# Mutating an antibody Fv against a MerR family regulator

The starting design was an antibody Fv whose heavy and light chain loops sat against a largely helical surface of a MerR family transcriptional regulator from an unclassified Pseudanabaena. All structures and outcomes here were predicted computationally and judged at the interface, not measured.

Target sequence, possibly a single domain: MCTKRDLERKFGIADTTVVRTLKACGLSTRKRRYTAEEVRQFEAARQLFKAGYSVSDVQRYFSLKEVSTDVSYYLQQETD

Starting Fv: VH: QVQLQQPGAELVKPGASVKLSCKASGYTFTNYYIHWVKQRPGHGLEWIGEIDPKKGKINYNEKIQKKATLTADKSSSTAFMQLSSLTSEDSAVYYCARSGVLDGFDVWGAGTTVTVSS VL: DILLTQSPAILSVSPGERVSFSCRASQSVYKSLHWYQQRTNGSPRLLIKYANTLASGIPSRFSGSGSGTDFTLSINSVESEDIANYYCQQAGSSTVTFGSGTKLEIK

This is the structural model for those sequences.
């Protein structure tokens, strides 16, 4: 179980970026603690943003699929 | 074969409504967004909106007058767009198109030509 | 409210020539920019996805480049079957937008 502060520290990002990433995953921003599965979804979203996908791309990703947190297929052009 | 089937033409009177269909085949309907796109004669492409047929979430183009209501029927793998209060400005070809996970609009229907006769 | 500006409106080239199509966004769309071909009386056809990735079944003479706001579609050796309108499309926001298009004519 992770708090938003734990996510800030783990990913080296500001609280506003944590909130934006939670929204992109479709996760509630009002939770005090997030499960290991929710943290994996958060990490997947961070990886997609780093690869140059937009907020809308990430939102559509989590809307359509039964969510896989393994996004490696979509990161191929960003492996460096 | 993946395809989106649309009726070729609809003739409607001003002020009426029409319900356009887009029947999907050859793929898992609920794994793709369905988009609707308007093209008036001699004009470019105008995005109307999208529907997620798994969860029923709809996004409309908020910058144009709302004429469209999007629905989807999972059991028939069919998306629908109802256009209401039709005028001559609504005479156009209406395309449906799908988009998958982190993909463009990779499959398009042939379009339905809607003619609003005065 | 992302505006896509395509230029020029018309390109007229000879068979075998290289041609490039320009699309400029009013704000960053990251790499979420796609290109479509539409032949007369046809449906749009996806050519390039995410700025530079060739769509399935598209000939290798087509290519794309750019990110952020400035994007280019190129055909390295134009063929007569390439006569069409070409549209860019952004999906970098919740509202999808198309450019006004560029018509390719063959001399």

Numbering runs sequentially along each chain. Antibody residues are marked heavy or light, and unmarked residues belong to the target.

Heavy Val101 and Leu102 in CDR-H3 lay against a hydrophobic patch around Tyr61 and Tyr74. Heavy Glu50 formed a salt bridge with Arg60, light Ser32 and Tyr50 hydrogen-bonded to Asp57, and the CDR-L3 backbone bonded to Ser56 and Arg60. Each round was compared with the parent sequence, the best design up to that point.

## Round 1: heavy Leu102Val + light Tyr50Phe

Heavy Leu102 nestled among Leu48, Tyr53, Asp57, Tyr61 and Tyr74, while light Tyr50 lay against Tyr53 and bonded to Asp57. The modelled interface deteriorated, and no reliable pose emerged. Valine has less reach and phenylalanine lacks the hydroxyl, so either could have been responsible.

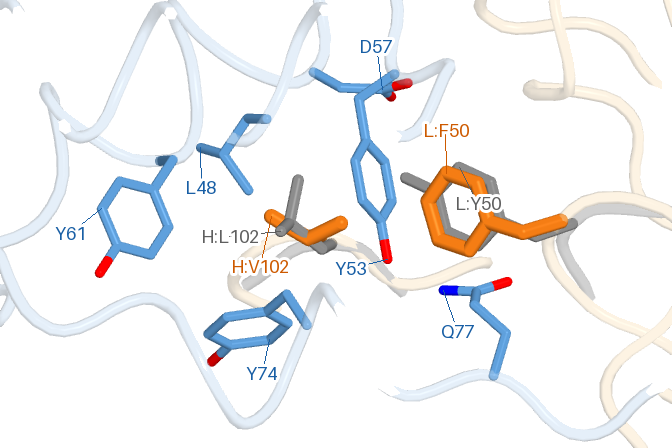
Heavy Leu102Val + light Tyr50Phe near Tyr53, Asp57 and Tyr61, with old side chains gray, new ones orange and target residues blue. These views use one predicted model apiece and draw its polar contacts as dashes; the text follows the consensus of the predictions, so the two can differ.

## Round 2: heavy Asn31Val + light Ala91Tyr

Heavy Asn31 only grazed Leu64, and light Ala91 brushed Ser54, Ser56, Asp57 and Arg60. This pair made the modelled interface deteriorate sharply. The placement was uncertain, but a tyrosine ring may have needed more room than CDR-L3 had.

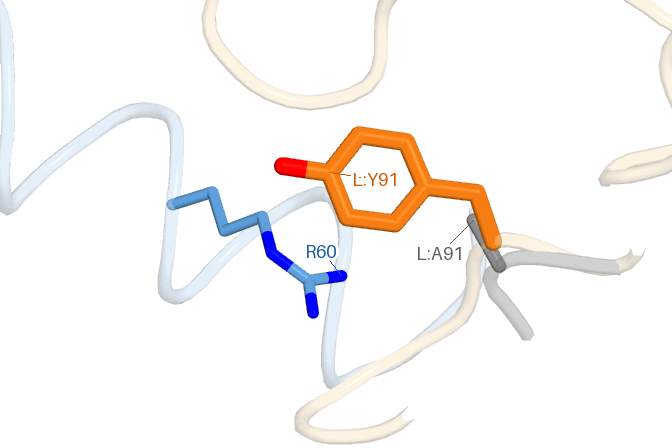
Light Ala91Tyr beside Arg60, overlaid on the parent's pose.

## Round 3: heavy Leu102His + light Ala91Lys + light Ser94Tyr

Besides heavy Leu102 in the hydrophobic patch and light Ala91 near Arg60, this changed light Ser94, whose backbone bonded to Ser56 and Arg60. A large deterioration of the modelled interface followed, without a dependable pose. Histidine is polar for that patch, and lysine may have been repelled by Arg60.

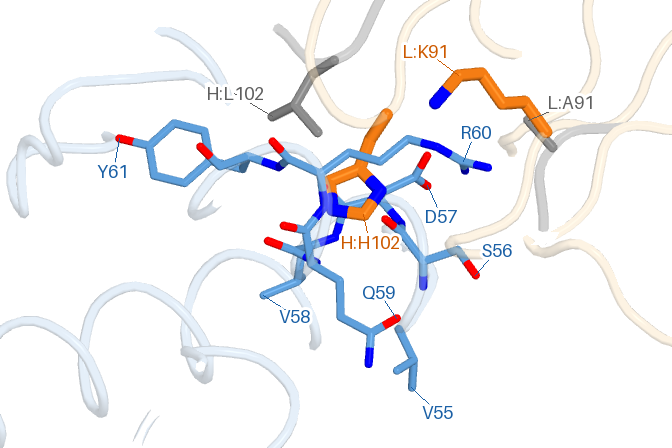
Heavy Leu102His + light Ala91Lys with Asp57, Arg60 and Tyr61, overlaid on the parent's pose.

## Round 4: heavy Gly100Tyr + heavy Leu102Phe + light Lys31Asn

Heavy Gly100 skimmed Leu64, near the well-packed heavy Leu102. Light Lys31 bonded to the Ala51 backbone and rested on Gly52 and Tyr53. The modelled interface deteriorated badly. No pose was trustworthy, though the added rings may have crowded CDR-H3.

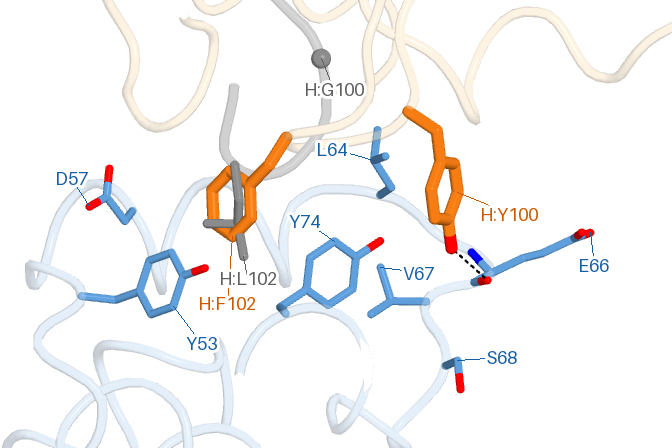
Heavy Gly100Tyr + Leu102Phe near Tyr53, Leu64 and Tyr74.

## Round 5: light Ser93Asn + light Val96Met

In CDR-L3, light Ser93 bonded to Ser56 through its backbone, and light Val96 hardly reached Arg60. The modelled interface improved, making this the parent sequence.

Light Asn93 kept the backbone bond, and light Met96 packed against Arg60. Backbone bonds also appeared from light Lys31 to Gly52 and from light Ala91 to Ser54. Methionine's longer, flexible chain plausibly suited arginine's aliphatic stem, although neither mutation was tested alone.

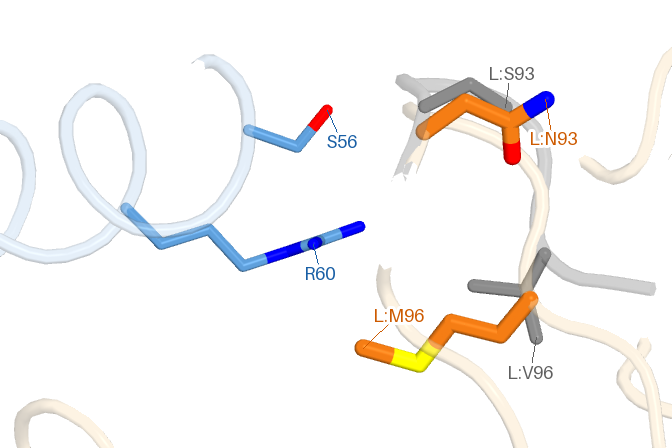
Light Ser93Asn + Val96Met beside Ser56 and Arg60.

## Round 6: heavy Lys55Phe + light Gly92Glu + light Ser94Asp

Heavy Lys55 bonded to the Ser63 backbone, light Gly92 grazed Ser54 and Ser56, and light Ser94 made backbone bonds to Ser56 and Arg60. The modelled interface deteriorated substantially.

Heavy Phe55 packed against Lys65 and the light Glu92 backbone bonded to Ser54 and Ser56, but light Asp94 lost its bonds. Also gone were the heavy Asp52 bond to Ser63 and the packing of light Tyr30 and Met96. These losses apparently outweighed the gains.

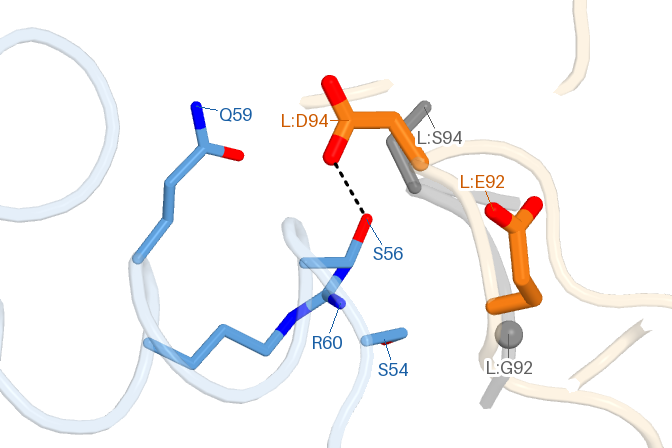
Light Gly92Glu + Ser94Asp near Ser54, Ser56 and Arg60.

## Round 7: heavy Asp52Asn + light Tyr30Gln + light Gly92Ala

Heavy Asp52 hydrogen-bonded to Ser63, light Tyr30 leaned on Ser54, and light Gly92 made only glancing contact. Together the mutations improved the modelled interface and were carried forward.

Heavy Asn52 bonded to both the side chain and backbone of Ser63, probably because an amide can donate to a carbonyl. Light Gln30 still touched Ser54, and the light Ala92 backbone bonded to Ser56. Heavy Tyr33 switched its bond from Ser63 to the Arg60 backbone, the light Ala91 backbone switched from Ser54 to Arg60, and heavy Lys54 reached the Leu64 backbone. Light Lys31 lost its Gly52 bond. No single mutation can be credited.

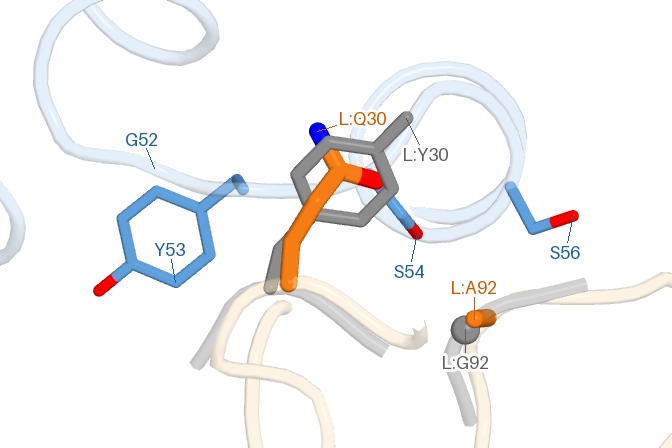
Light Tyr30Gln + Gly92Ala near Gly52, Ser54 and Ser56.

## Round 8: heavy Glu50Asp + light Ser32Ile + light Ser94Tyr

Heavy Glu50 and the light Ser94 backbone both held Arg60, while light Ser32 bonded to Asp57. Here the modelled interface deteriorated greatly, leaving no credible pose. Aspartate may have fallen short of Arg60, and isoleucine has no hydroxyl to offer Asp57.

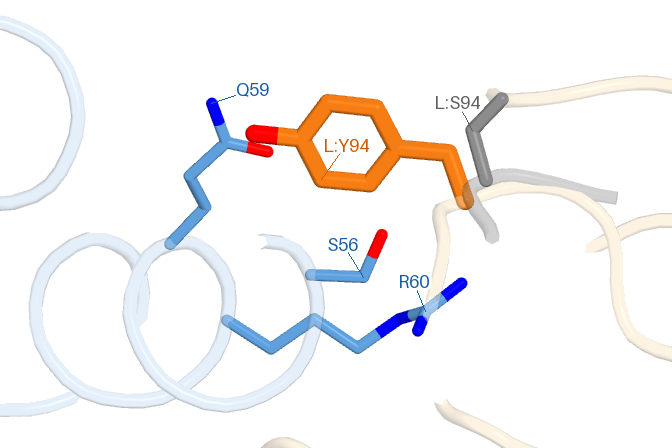
Light Ser94Tyr near Ser56, Gln59 and Arg60, overlaid on the parent's pose.

## Round 9: light Lys31Ile + light Ser32Tyr + light Asn52Arg

Light Lys31 lay along Ala51, Gly52 and Tyr53, light Ser32 bonded to Asp57, and light Asn52 just reached Glu78. The result was a steep deterioration in the modelled interface. The Fv could not be placed reliably, perhaps because tyrosine holds its hydroxyl much farther out than serine does.

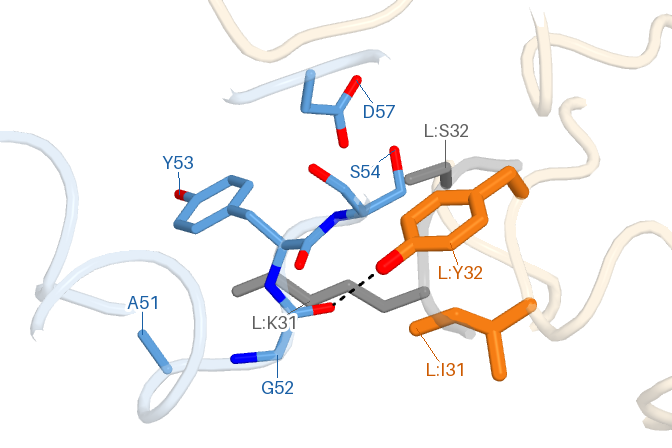
Light Lys31Ile + Ser32Tyr near Gly52, Tyr53 and Asp57.

## Round 10: heavy Val101Ile + heavy Leu102Tyr + light Ser94Gly

Heavy Val101 contacted Tyr61, Leu64 and Lys65, heavy Leu102 occupied the adjoining patch, and the light Ser94 backbone bonded to Arg60. The modelled interface deteriorated severely, with no settled pose. Extra bulk might have overfilled the patch, or glycine might have loosened CDR-L3.

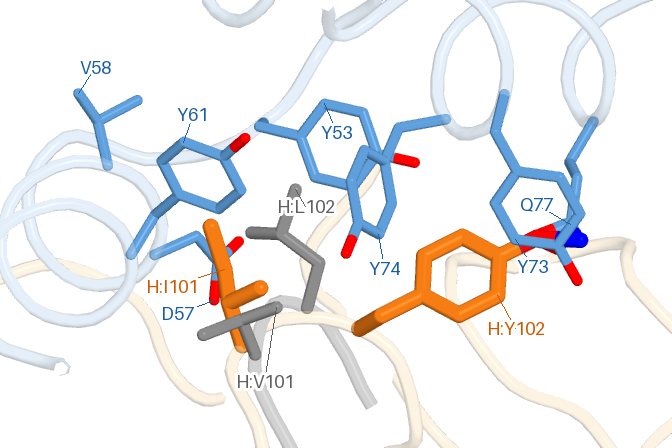
Heavy Val101Ile + Leu102Tyr near Tyr53, Tyr61 and Tyr74.

## Round 11: heavy Glu50Asp + light Tyr50Trp + light Ala92Glu

The original residues engaged Arg60 (heavy Glu50), Tyr53 and Asp57 (light Tyr50), and Ser56 (light Ala92). Replacing them caused the modelled interface to deteriorate drastically. The pose was unresolved, but a shorter acid and a larger ring without a hydroxyl could have disturbed the hold on both Arg60 and Asp57.

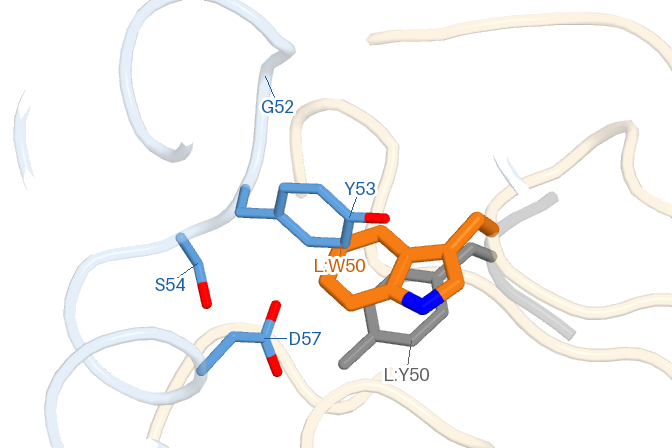
Light Tyr50Trp beside Tyr53 and Asp57.

## Round 12: heavy Tyr32Phe + light Ser32Gln + light Asn93Thr

Heavy Tyr32 brushed Leu64, light Ser32 bonded to Asp57, and the light Asn93 backbone by now bonded to Arg60. The modelled interface deteriorated markedly and gave no convincing pose. Glutamine can donate hydrogen bonds, but like isoleucine and tyrosine, it may have been too large for serine's place.

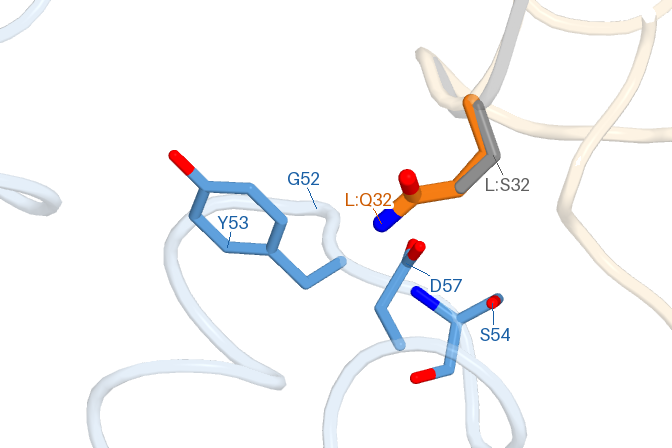
Light Ser32Gln near Ser54 and Asp57, overlaid on the parent's pose.

## Round 13: light Lys31Asn + light Thr53Asp + light Asn93Leu

Light Lys31 bonded to Ala51 and covered Gly52 and Tyr53, light Thr53 grazed Gln77, and the light Asn93 backbone held Arg60. With these replaced, the modelled interface deteriorated heavily. No reliable pose showed why, although asparagine offers little nonpolar surface for Tyr53.

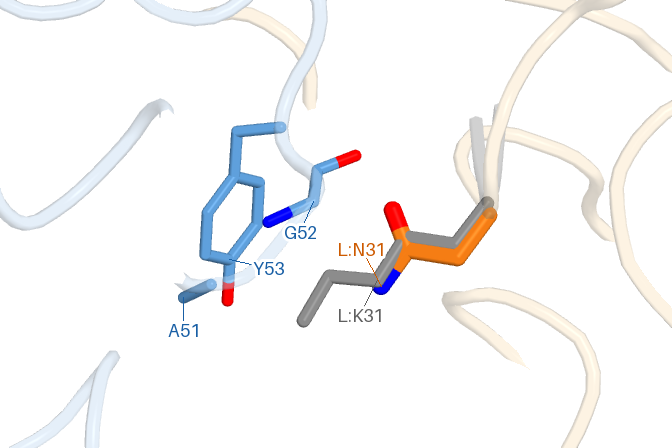
Light Lys31Asn near Ala51, Gly52 and Tyr53, overlaid on the parent's pose.

## Round 14: heavy Lys54Ile + heavy Val101Pro + light Lys31Ile

Heavy Lys54 and light Lys31 bonded to the backbones of Leu64 and Ala51 respectively, and heavy Val101 packed against Tyr61, Leu64 and Lys65. The modelled interface improved, and this variant became the parent sequence.

Both lysine bonds disappeared. Heavy Ile54 only skimmed Ser63 and Lys65, while light Ile31 kept the packing on Gly52 and Tyr53. Heavy Pro101 met Tyr61, Leu64 and Tyr74. Proline may have stiffened CDR-H3 while presenting its ring to the tyrosines, though its contribution was not isolated. Light Lys31Ile also appeared in round 9, so that deterioration more likely came from its companions.

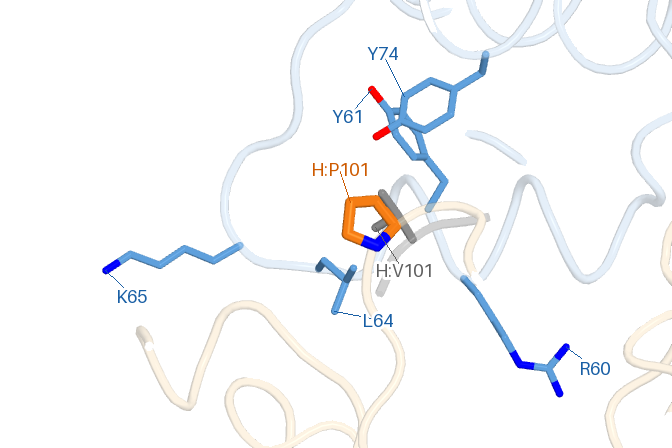
Heavy Val101Pro among Tyr61, Leu64 and Tyr74.

## Round 15: heavy Asn31Tyr + heavy Leu102Met + light Met96Asp

Heavy Asn31 brushed Leu64 and Lys65, heavy Leu102 sat in its patch, and light Met96 lay against Arg60. The modelled interface deteriorated by a wide margin.

The new contacts did little to explain it. Heavy Tyr31 packed against Lys65 and Glu66, heavy Met102 added Val58 to leucine's contacts, and light Asp96 formed a salt bridge with Arg60. However, the light Ala91 and Asn93 backbones released Arg60 as new CDR-L3 bonds formed to Ser54 and Ser56, and light Gln30 left Ser54. The salt bridge may have come at the expense of a better loop arrangement.

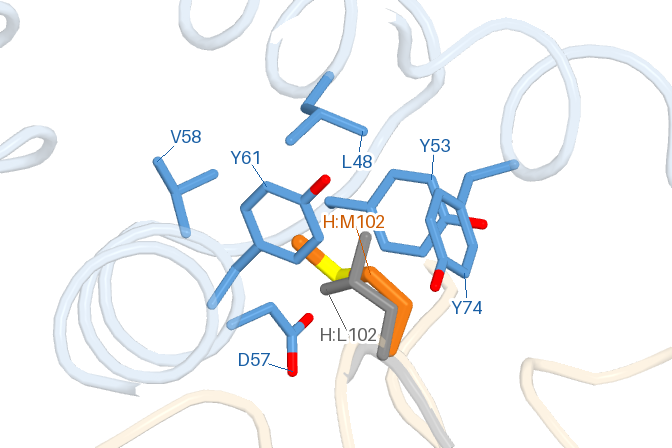
Heavy Leu102Met among Leu48, Val58, Tyr61 and Tyr74.

## Round 16: heavy Tyr33Trp + heavy Ile54Val + light Tyr50Asp

Heavy Tyr33 packed against Arg60 and Leu64 and bonded to the Arg60 backbone. Heavy Ile54 was peripheral, and light Tyr50 engaged Tyr53 and Asp57. The modelled interface underwent a major deterioration, with no dependable pose. Both tyrosine hydroxyls were gone, and the new aspartate may have repelled Asp57.

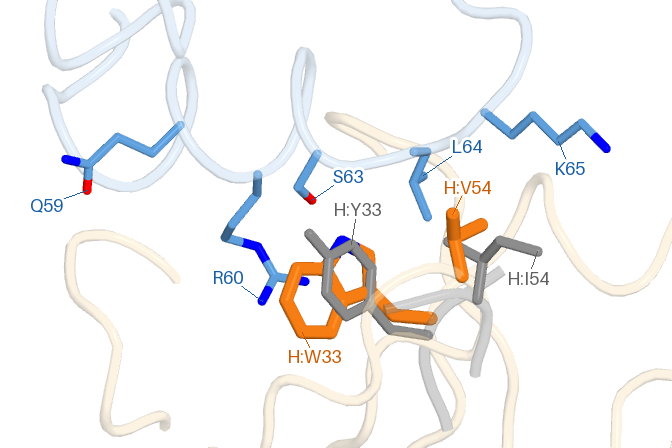
Heavy Tyr33Trp + Ile54Val near Arg60, Ser63 and Leu64.

## Round 17: heavy Asn52Tyr + light Ile31Leu

Heavy Asn52 bonded to the Ser63 backbone, and light Ile31 covered Gly52 and Tyr53. The modelled interface deteriorated, so the parent sequence stayed.

Heavy Tyr52 packed against Ser63 and Leu64 and bonded to the Lys65 backbone. Heavy Lys55 traded packing on Ser63 for a hydrogen bond, heavy Lys57 also bonded to Ser63, and light Ser32 bonded to Ser54. Light Leu31, however, lost Tyr53. That loss, or the displaced asparagine bond, may have outweighed the additions.

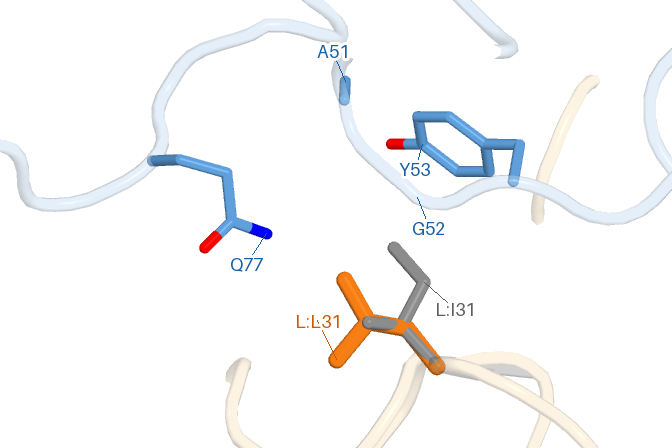
Light Ile31Leu near Gly52 and Tyr53.

## What the target wants from a binder

The best design came from round 14 and included the mutations from rounds 5 and 7. Its modelled interface was confidently predicted and greatly improved over the start.

Final Fv: VH: QVQLQQPGAELVKPGASVKLSCKASGYTFTNYYIHWVKQRPGHGLEWIGEINPIKGKINYNEKIQKKATLTADKSSSTAFMQLSSLTSEDSAVYYCARSGPLDGFDVWGAGTTVTVSS VL: DILLTQSPAILSVSPGERVSFSCRASQSVQISLHWYQQRTNGSPRLLIKYANTLASGIPSRFSGSGSGTDFTLSINSVESEDIANYYCQQAANSTMTFGSGTKLEIK

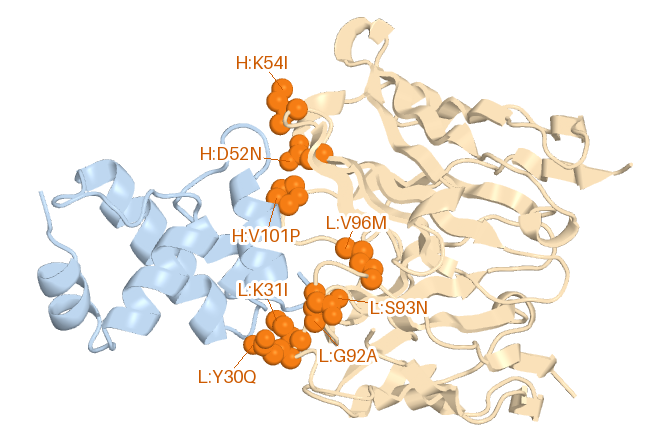
The final complex, with the target pale blue, the Fv pale orange and side chains that differ from the start as orange spheres.

Mutations always came in groups, so preferences at single positions are inferences. On the patch formed by Leu48, Tyr53, Tyr61, Leu64 and Tyr74, the predictions favored compact nonpolar side chains: heavy Pro101 and Leu102, with light Ile31 at the Tyr53 edge. Every variant that replaced heavy Leu102 fared worse.

Arg60 was the polar hub. The favored arrangement gave it a salt bridge from heavy Glu50, packing from heavy Tyr33 and light Met96, and backbone bonds from light Ala91, Asn93 and Ser94. Asp57 was best served by a small hydroxyl side chain at light Ser32 and an aromatic one at light Tyr50. At the margins, the heavy Asn52 amide suited Ser63, and the light Ala92 backbone met Ser56.

The predictions argued against rings at heavy position 102, shortening heavy Glu50, enlarging light Ser32 or Ala91, replacing light Tyr50 or Ser94, and adding charge to CDR-L3. New contacts, even a salt bridge, did not ensure improvement when the existing ones shifted to make room.